Designing a minibinder against a Salix glutathione transferase

Target, a glutathione transferase from Salix (possibly one domain of it): MPAIWQIMWSKENQRERAIEEAIQHLKTLENELKDKRFFGGETIGLVDIAANFIGFWLGAVQEASGMELVNKERFPVLCRWIDEYVNCSVVKQNLPPRDKLIAFLQSRFSASSWKY

Starting binder: MKFLKKRYRYMKKVLIKNGQNKNLKLAKKIFKLLLSIFEIFKNKSIEKAKDAESKKEADEFWDEFFDEIFEFQLAFFKKLYKKIEKEKKKKKKQ

Predicted structure:
């Protein structure tokens, strides 16, 4: 049990599982939005603001890092939701400036010894 | 890990209080997705780090950034859910 367990939870297995889990959850969200403007229906709801990381932060992190997990080709409905979410007035008025967030992340990434 | 679970539990309680029981599975998937995405970014940063000190720096950066995002998310949710609930009550009376 101990040796086989350690092999199963190796660094490569952990990375592949995280990517696979992320893709499966993204597909679920994509399917949920097929017939809806927002997760809350025609107007923004509580689940939409619970998903703020996907709607706002993920895009900034992807742009700053150059990694691309979510894009229009793989998740066109989710990307449509992201655009509608960030342009919703109640959301937009309560989010930090996106350009400044990206610049901050890019500065931290380029200054780090582990940079992308 | 304990603090992340506590923050998720608050959002779950608000969803239940506001008749969103049908959306609890979806909210859980959103939370798990957040965890998976940060694990992806953290692991890639650790892979690119050249020595033990740089690997520690990468690990601490993503843990700190993840905690900051969760703190923002909780405050953001608390601020906005009341506004959204007010708009729903207003539309029901019209």
């Amino acid at each position: 049990m101990p040796a086989i367990w350690q092999i199963m939870w190796s660094k490569e297995n952990q990375r592949e599982r995280a990517i696979e889990e992320a893709i499966q959850h993204l597909k679920t969200l994509e399917n949920e939005l097929k017939d809806k403007r927002f997760f809350g229906g025609e107007t923004i709801g509580l689940v939409d603001i619970a998903a703020n990381f996907i709607g706002f932060w993920l895009g900034a992190v992807q742009e700053a890092s150059g990694m691309e997990l979510v894009n229009k080709e793989r998740f066109p409905v989710l990307c449509r939701w992201i655009d509608e979410y960030v342009n919703c007035s109640v959301v937009k008025q309560n989010l930090p400036p996106r350009d400044k967030l990206i610049a901050f992340l890019q500065s931290r990434f380029s200054a780090s010894s582990w940079k992308y | 890990m304990k603090f992340l679970k506590k923050r998720y539990r608050y959002m779950k309680k608000v969803l239940i209080k506001n008749g969103q029981n049908k959306n609890l599975k979806l909210a859980k998937k959103i939370f798990k997705l957040l965890l998976s995405i940060f694990e992806i970014f953290k692991n890639k940063s650790i892979e690119k780090a050249k020595d033990a000190e740089s690997k520690k720096e990468a690990d601490e950066f993503w843990d700190e950034f993840f905690d900051e995002i969760f703190e923002f998310q909780l405050a953001f949710f608390k601020k906005l859910y009341k506004k959204i609930e007010k708009e729903k009550k207003k539309k029901k009376k019209q």

All structures here, and all verdicts on whether binding rises, falls or holds, are computed rather than measured.

1. Problem: How does the L15I/N23L/K32E/L33V mutant compare in affinity with the starting binder, our first incumbent? Solution: It is predicted to fall short. Binder positions 15, 23 and 32 keep their partners, but in the second helix V33 no longer reaches target A22, while still touching target H25, L26 and I54. The shorter side chain may fill this patch less well, though its effect is not isolated.

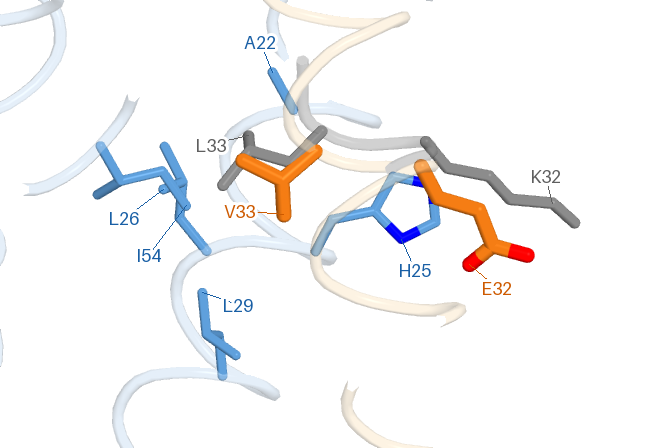
L33V and K32E near target A22, H25, L26 and I54, with old side chains gray, new ones orange and target residues blue. These views use one predicted model apiece and draw its polar contacts as dashes; the description keeps to bonds found in a majority of the models.

2. Problem: Is the L33D mutant going to bind the target worse? Solution: Yes, far worse, according to the prediction. Leucine lies against target A22, H25, L26 and I54, whereas aspartate keeps only H25. This largely hydrophobic site probably suits a short, charged side chain poorly, since a carboxylate is costly to remove from water.

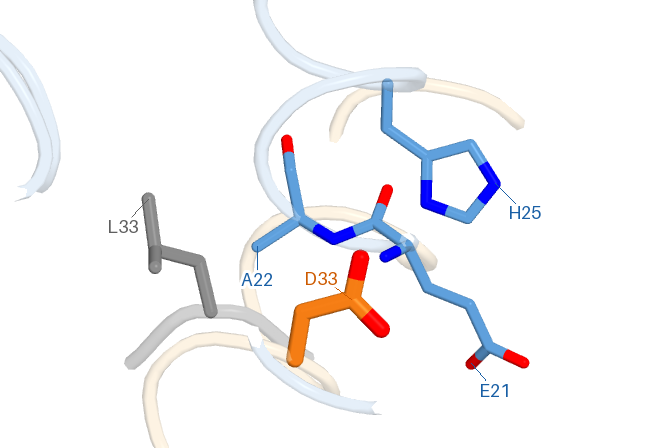
L33D beside target E21, A22 and H25, with the old binder laid onto the new pose.

3. Problem: How do the substitutions L26I/E47W/W62V/L80V affect the favorability of binding? Solution: Computed favorability goes down. In the binder's third helix, W62 touches target V61, F109, W114 and Y116, and valine holds none of them. Binder I26 loses target L29, W47 finds no lasting partner, and V80 trades target N94 for I49 and V90. Losing the large ring at 62 is a plausible contributor.

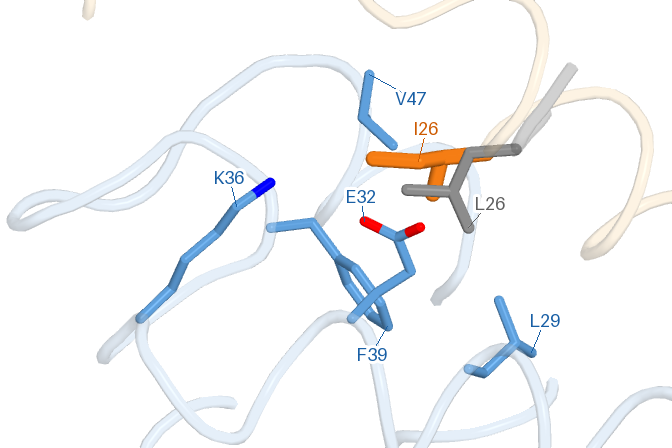
L26I with target L29, E32, F39 and V47.

4. Problem: Does N23W impair binding? Solution: Yes, the predicted impairment is large. Binder N23, in the second helix, touches only target V47, and tryptophan adds target E32 and F39. Farther along, however, binder F41 loses its backbone hydrogen bond to target Y116, and binder I37 leaves target L69. The bulky ring may shift the helix, so more local contact need not mean a better fit.

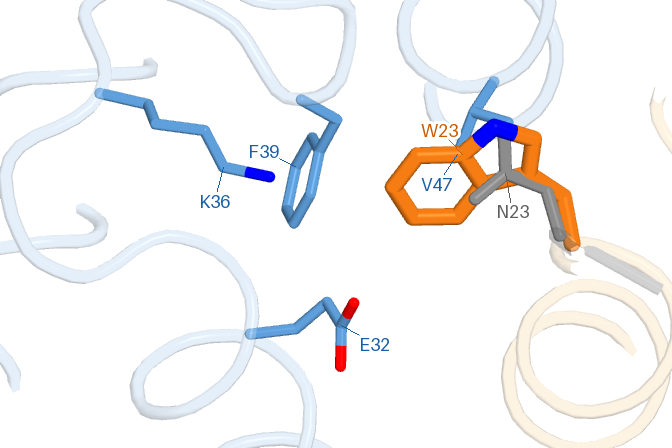
N23W with target E32, K36, F39 and V47.

5. Problem: How does F65Y measure up to the incumbent in affinity? Solution: The two are predicted to match closely, so the incumbent stays. This third-helix ring keeps target L105 and exchanges target V61 for F104. The site seems to accept either aromatic side chain, with no evident benefit from the hydroxyl.

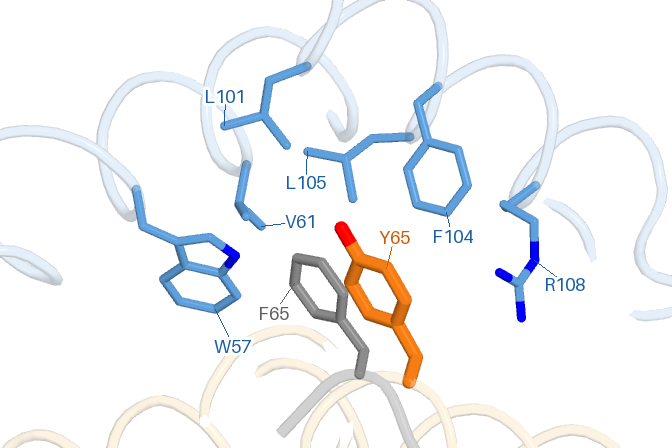
F65Y among target W57, V61, F104 and L105.

6. Problem: Will L34F/E57D/Q73V/F76W bind the target worse? Solution: Yes, it is expected to bind much worse. Binder Q73, in the third helix, hydrogen-bonds to the backbone of target I49 and A50, which a valine side chain cannot do. Binder W76 loses target L95, while F34 stays on target F53. Binder D57 gives up target S113 and W114 for a salt bridge with target R108. The lost hydrogen bonds may matter, but no single substitution can be blamed.

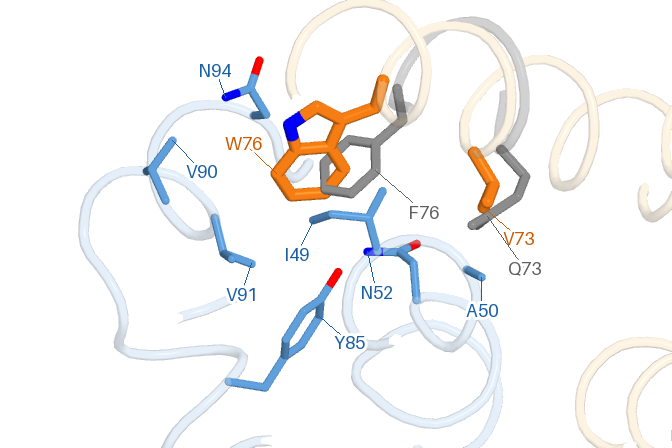
F76W and Q73V with target I49, A50, N52, V91 and N94.

7. Problem: What happens to the favorability of binding with L34M/F38W/K48E/E57G? Solution: It is predicted to drop. Binder K48 rests on target Y116, but glutamate only grazes target S113. Glycine at 57 loses the hold on target S113 and W114, and may also loosen the third helix. Binder M34 keeps target F53, and neither ring at 38 has a settled partner.

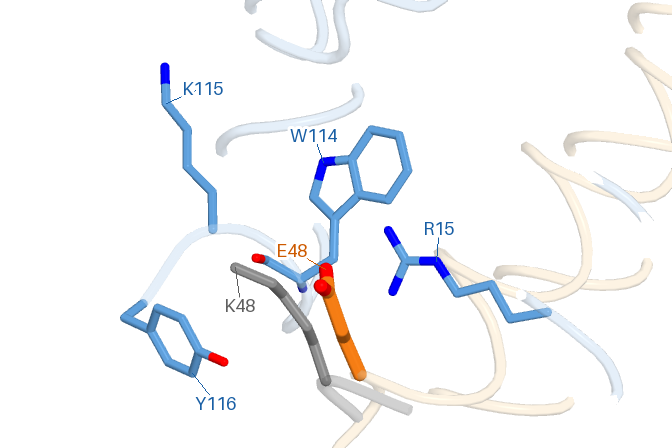
K48E with target R15, W114, K115 and Y116.

8. Problem: Does K44E weaken binding? Solution: No, modelled binding is left about intact, and the substitution is not carried forward. In the second helix, lysine touches target M67 and Y116. Glutamate keeps M67 and forms a salt bridge with target R15, which perhaps offsets the lost contact with the tyrosine.

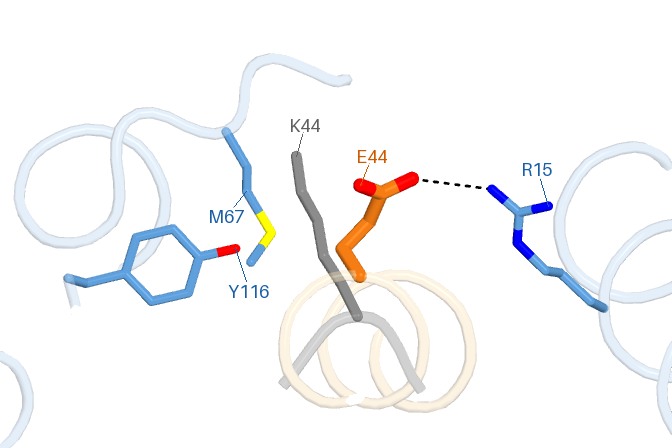
K44E with target R15, M67 and Y116.

9. Problem: Where does K44R/A58S/W62F/F77Y stand against the incumbent? Solution: Its predicted affinity falls far short. Binder F62 retains only target F109 of the tryptophan's partners, and S58 loses target W114. Binder R44 swaps its packing for a hydrogen bond to the backbone of target S65, while Y77 stays on target I49 and A50. Thinner packing around the target's C-terminal aromatic residues may explain part of the loss.

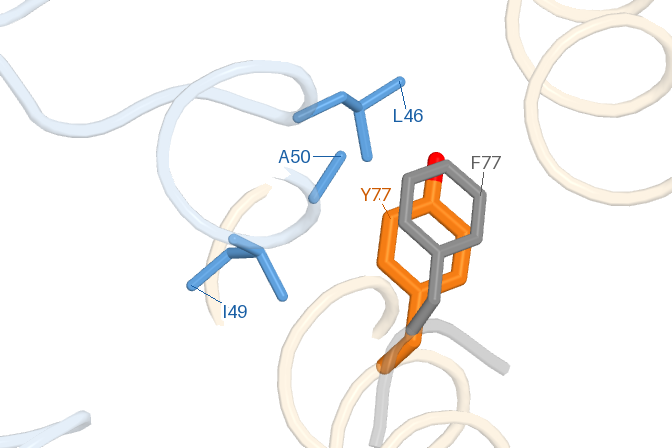
F77Y with target L46, I49 and A50.

10. Problem: Is F77L going to bind less well? Solution: Yes, weaker binding is predicted. Binder F77, in the third helix, covers target I49 and A50. Leucine touches target L46 and I49 instead, and binder M11 also parts from target A50. The broad ring probably fits this nonpolar surface better than a smaller, branched side chain.

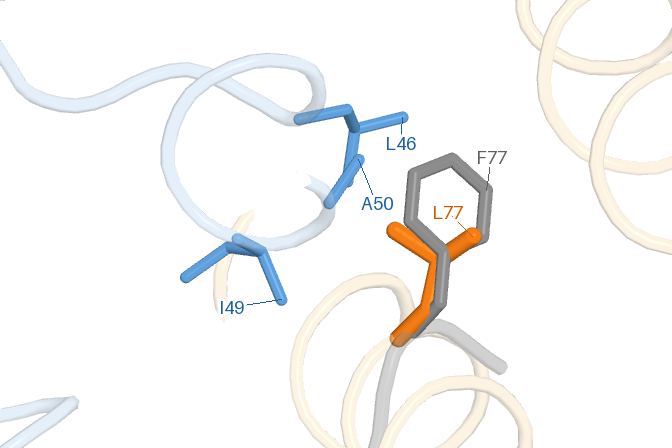
F77L with target L46, I49 and A50.

11. Problem: How does L34M/E47D/I69M/F77V change the favorability of binding? Solution: The computed favorability declines. Binder D47 gains a salt bridge with target R15, both methionines keep their positions' partners, and V77 adds target L46 to I49 and A50. These local contacts do not explain the result, although binder F41 and S45 lose hydrogen bonds to target Y116 elsewhere.

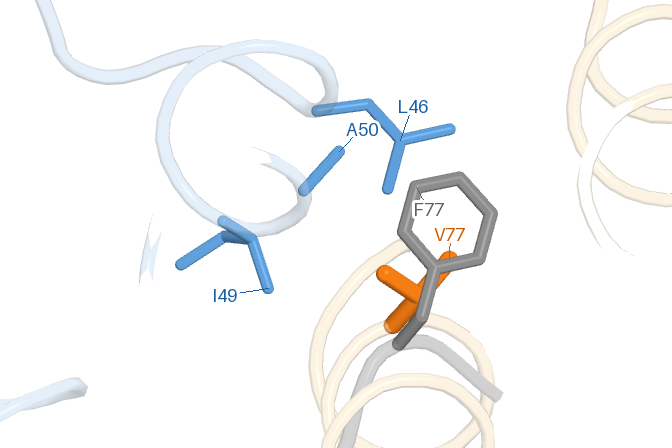
F77V with target L46, I49 and A50.

12. Problem: Is binding impaired by N43H/A49L/F77L/K79L? Solution: Yes, it is predicted to suffer. Binder L79 cannot make the lysine's hydrogen bond to target N94, and F77L, already unfavorable alone, again loses target A50. Binder H43 settles against target R15, and L49, in a binder loop, adds target Y116, but these gains apparently do not compensate.

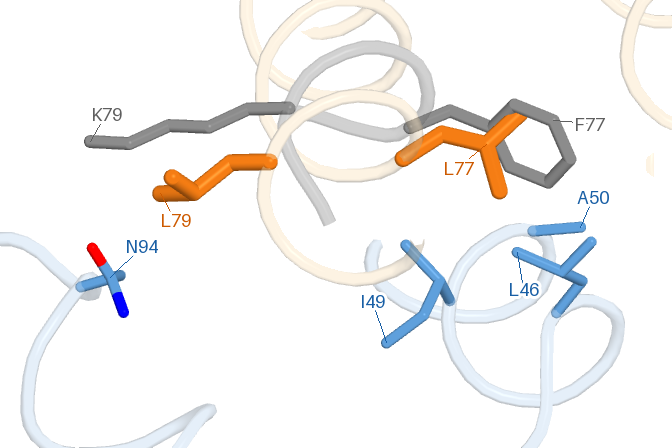
F77L and K79L with target L46, I49, A50 and N94.

13. Problem: How does the affinity of I37L/S54D/F61E/F72Y compare with the incumbent's? Solution: It is computed to be lower. Binder F61 lies against target R108, F109 and W114, while glutamate has no stable contact there. Binder D54 loses the hydrogen bond to target S113, L37 loses target L69, and Y72 loses target L95. Every changed position gives something up, so the cost may be shared.

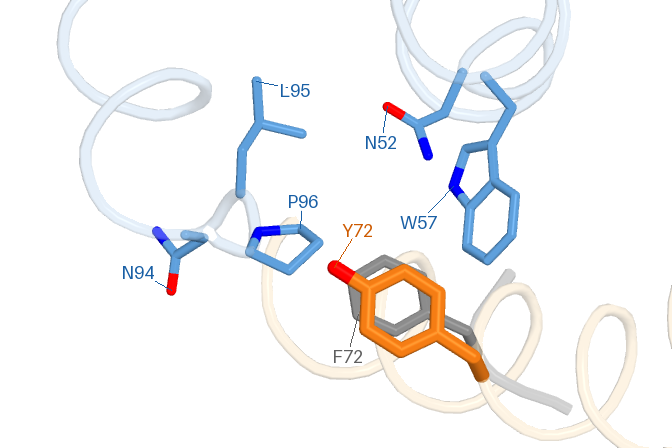
F72Y with target W57, L95 and P96.

14. Problem: Will A58I/F72E/F77Y/L80A bind worse? Solution: Yes, by a wide predicted margin. All four substitutions lie in the third helix. Binder F72 spans target W57, L95 and P96, but glutamate keeps only W57. Binder I58 loses target W114, Y77 loses target A50, and A80 moves from target N94 to I49. Putting a charge against a hydrophobic patch is one likely cost.

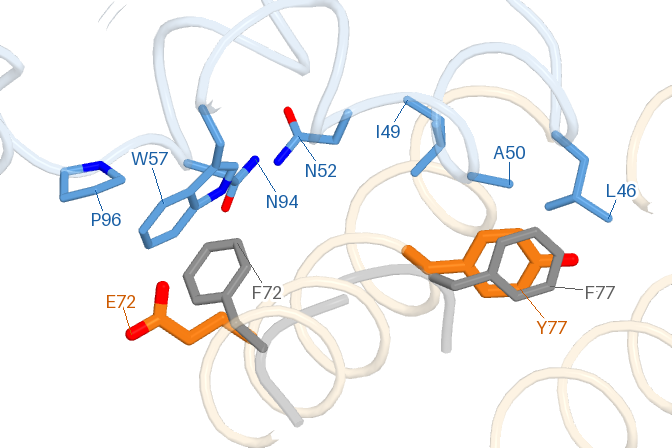
F72E and F77Y with target I49, A50, W57 and P96.

15. Problem: What does L15F/L26Q/I37V/E85R do to the favorability of binding? Solution: It is expected to go down. Binder Q26 gains a hydrogen bond to target E32 but loses target L29 and F39, and V37 no longer reaches target L58. Binder F15 adds target V47, while R85 has no lasting partner. Reduced nonpolar packing along the second helix may outweigh the gains.

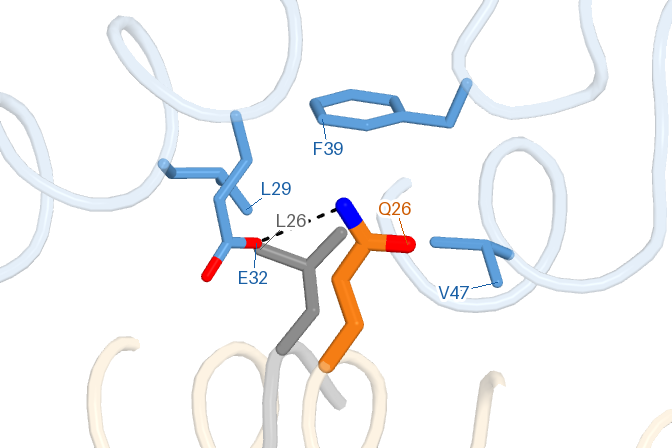
L26Q with target L29, E32, F39 and V47.

16. Problem: Does F61Y impair binding? Solution: No, it is predicted to improve binding, and this mutant becomes the incumbent. In the third helix, phenylalanine leans on target R108, F109 and W114. Tyrosine instead touches target A111 and S112 and hydrogen-bonds to the backbone of target R108. Its hydroxyl probably supplies a polar anchor while the ring preserves packing, which glutamate at this position did not.

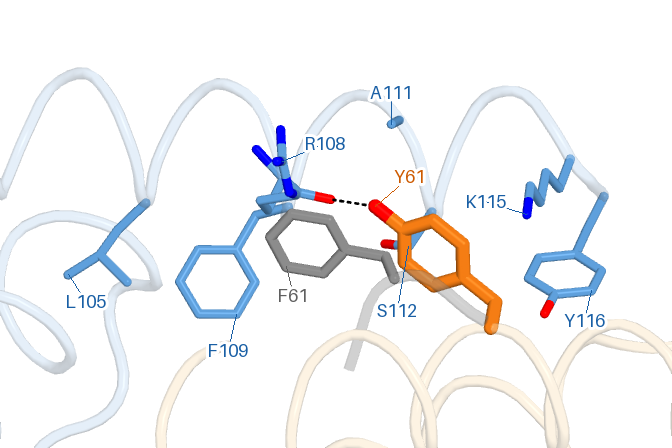
F61Y with target R108, F109, A111 and S112.

17. Problem: How does L15Y/L26I/E39N/K79E, added on top of F61Y, compare with the incumbent? Solution: It falls short in predicted affinity. Binder I26 keeps target V47 but loses target E32 and F39, and E79 loses both packing and a hydrogen bond with target N94. Binder Y15 moves from target L46 to A50, while position 39 stays marginal. The losses at 26 and 79 echo earlier mutants, though neither is tested alone.

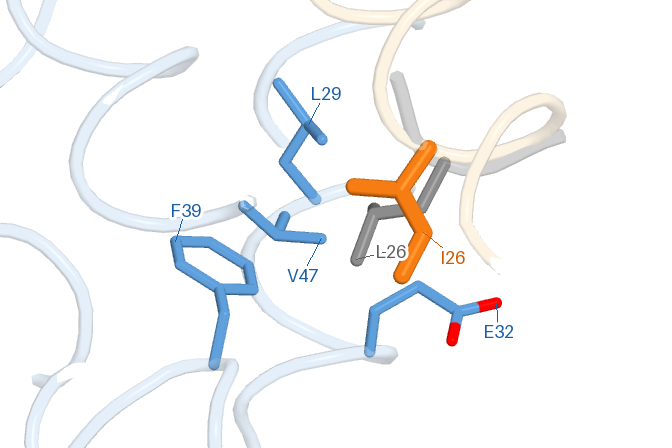
L26I with target L29, E32, F39 and V47.

18. Problem: Is I30F/L34E/S36A/S54K going to bind worse than the incumbent? Solution: No, it is predicted to bind better, and all four substitutions are kept. In the second helix, binder I30 touches target L29, A51 and I54, and phenylalanine extends this to target F39, V47 and A50. Binder E34 stays on target F53, A36 keeps target A22 but not E21, and K54 has no settled partner. Binder R7 also gains a hydrogen bond to the backbone of target A50. Fuller occupation of the hydrophobic pocket by F30 is a plausible reason, though no mutant isolates it.

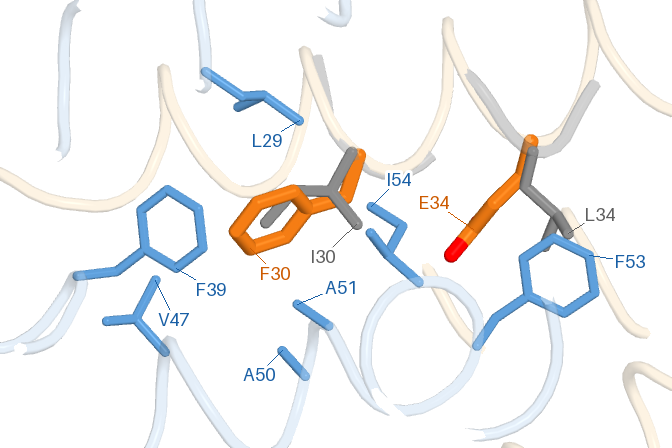
I30F and L34E with target L29, F39, V47, A50, A51, F53 and I54.

The best design overall carries I30F/L34E/S36A/S54K/F61Y. It is predicted to bind far better than the starting binder, with a confidently modelled interface.

Final binder: MKFLKKRYRYMKKVLIKNGQNKNLKLAKKFFKLELAIFEIFKNKSIEKAKDAEKKKEADEYWDEFFDEIFEFQLAFFKKLYKKIEKEKKKKKKQ

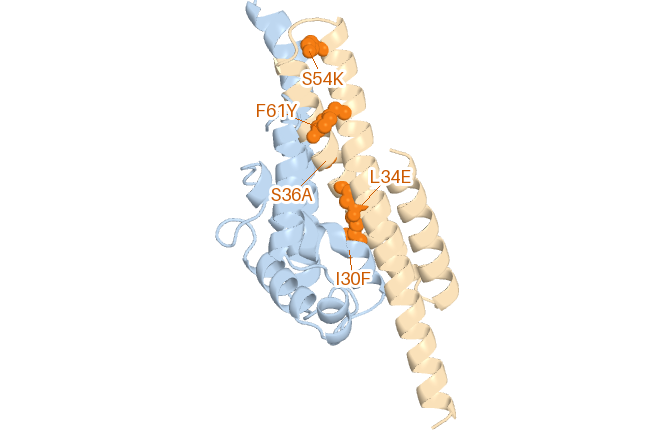
The whole final complex, with the target pale blue, the binder pale orange and side chains that differ from the start as orange spheres.

The predictions favor a broad hydrophobic face built mainly from the binder's second and third helices. In the second helix, they favor leucine at 33 against target A22, H25, L26 and I54. The best design also has L26 and F30 around target F39 and V47, and I37 against target F53, L58 and L69, although the evidence for these comes from combined substitutions.

In the third helix, the predictions favor aromatic rings, most clearly tyrosine at 61, bonded to the backbone of target R108, and phenylalanine at 77, over target I49 and A50. Combined mutants also suggest keeping binder W62, F72 and F76 for packing, and binder Q73 and K79 for hydrogen bonds. Binder position 65 tolerates phenylalanine or tyrosine, and position 44 lysine or glutamate.

The predictions argue against aspartate at binder position 33, tryptophan at 23 and leucine at 77, and less directly against glutamate at 61 or 72 and smaller side chains at 62. Overall, they favor adding polar contacts where the hydrophobic packing can be preserved.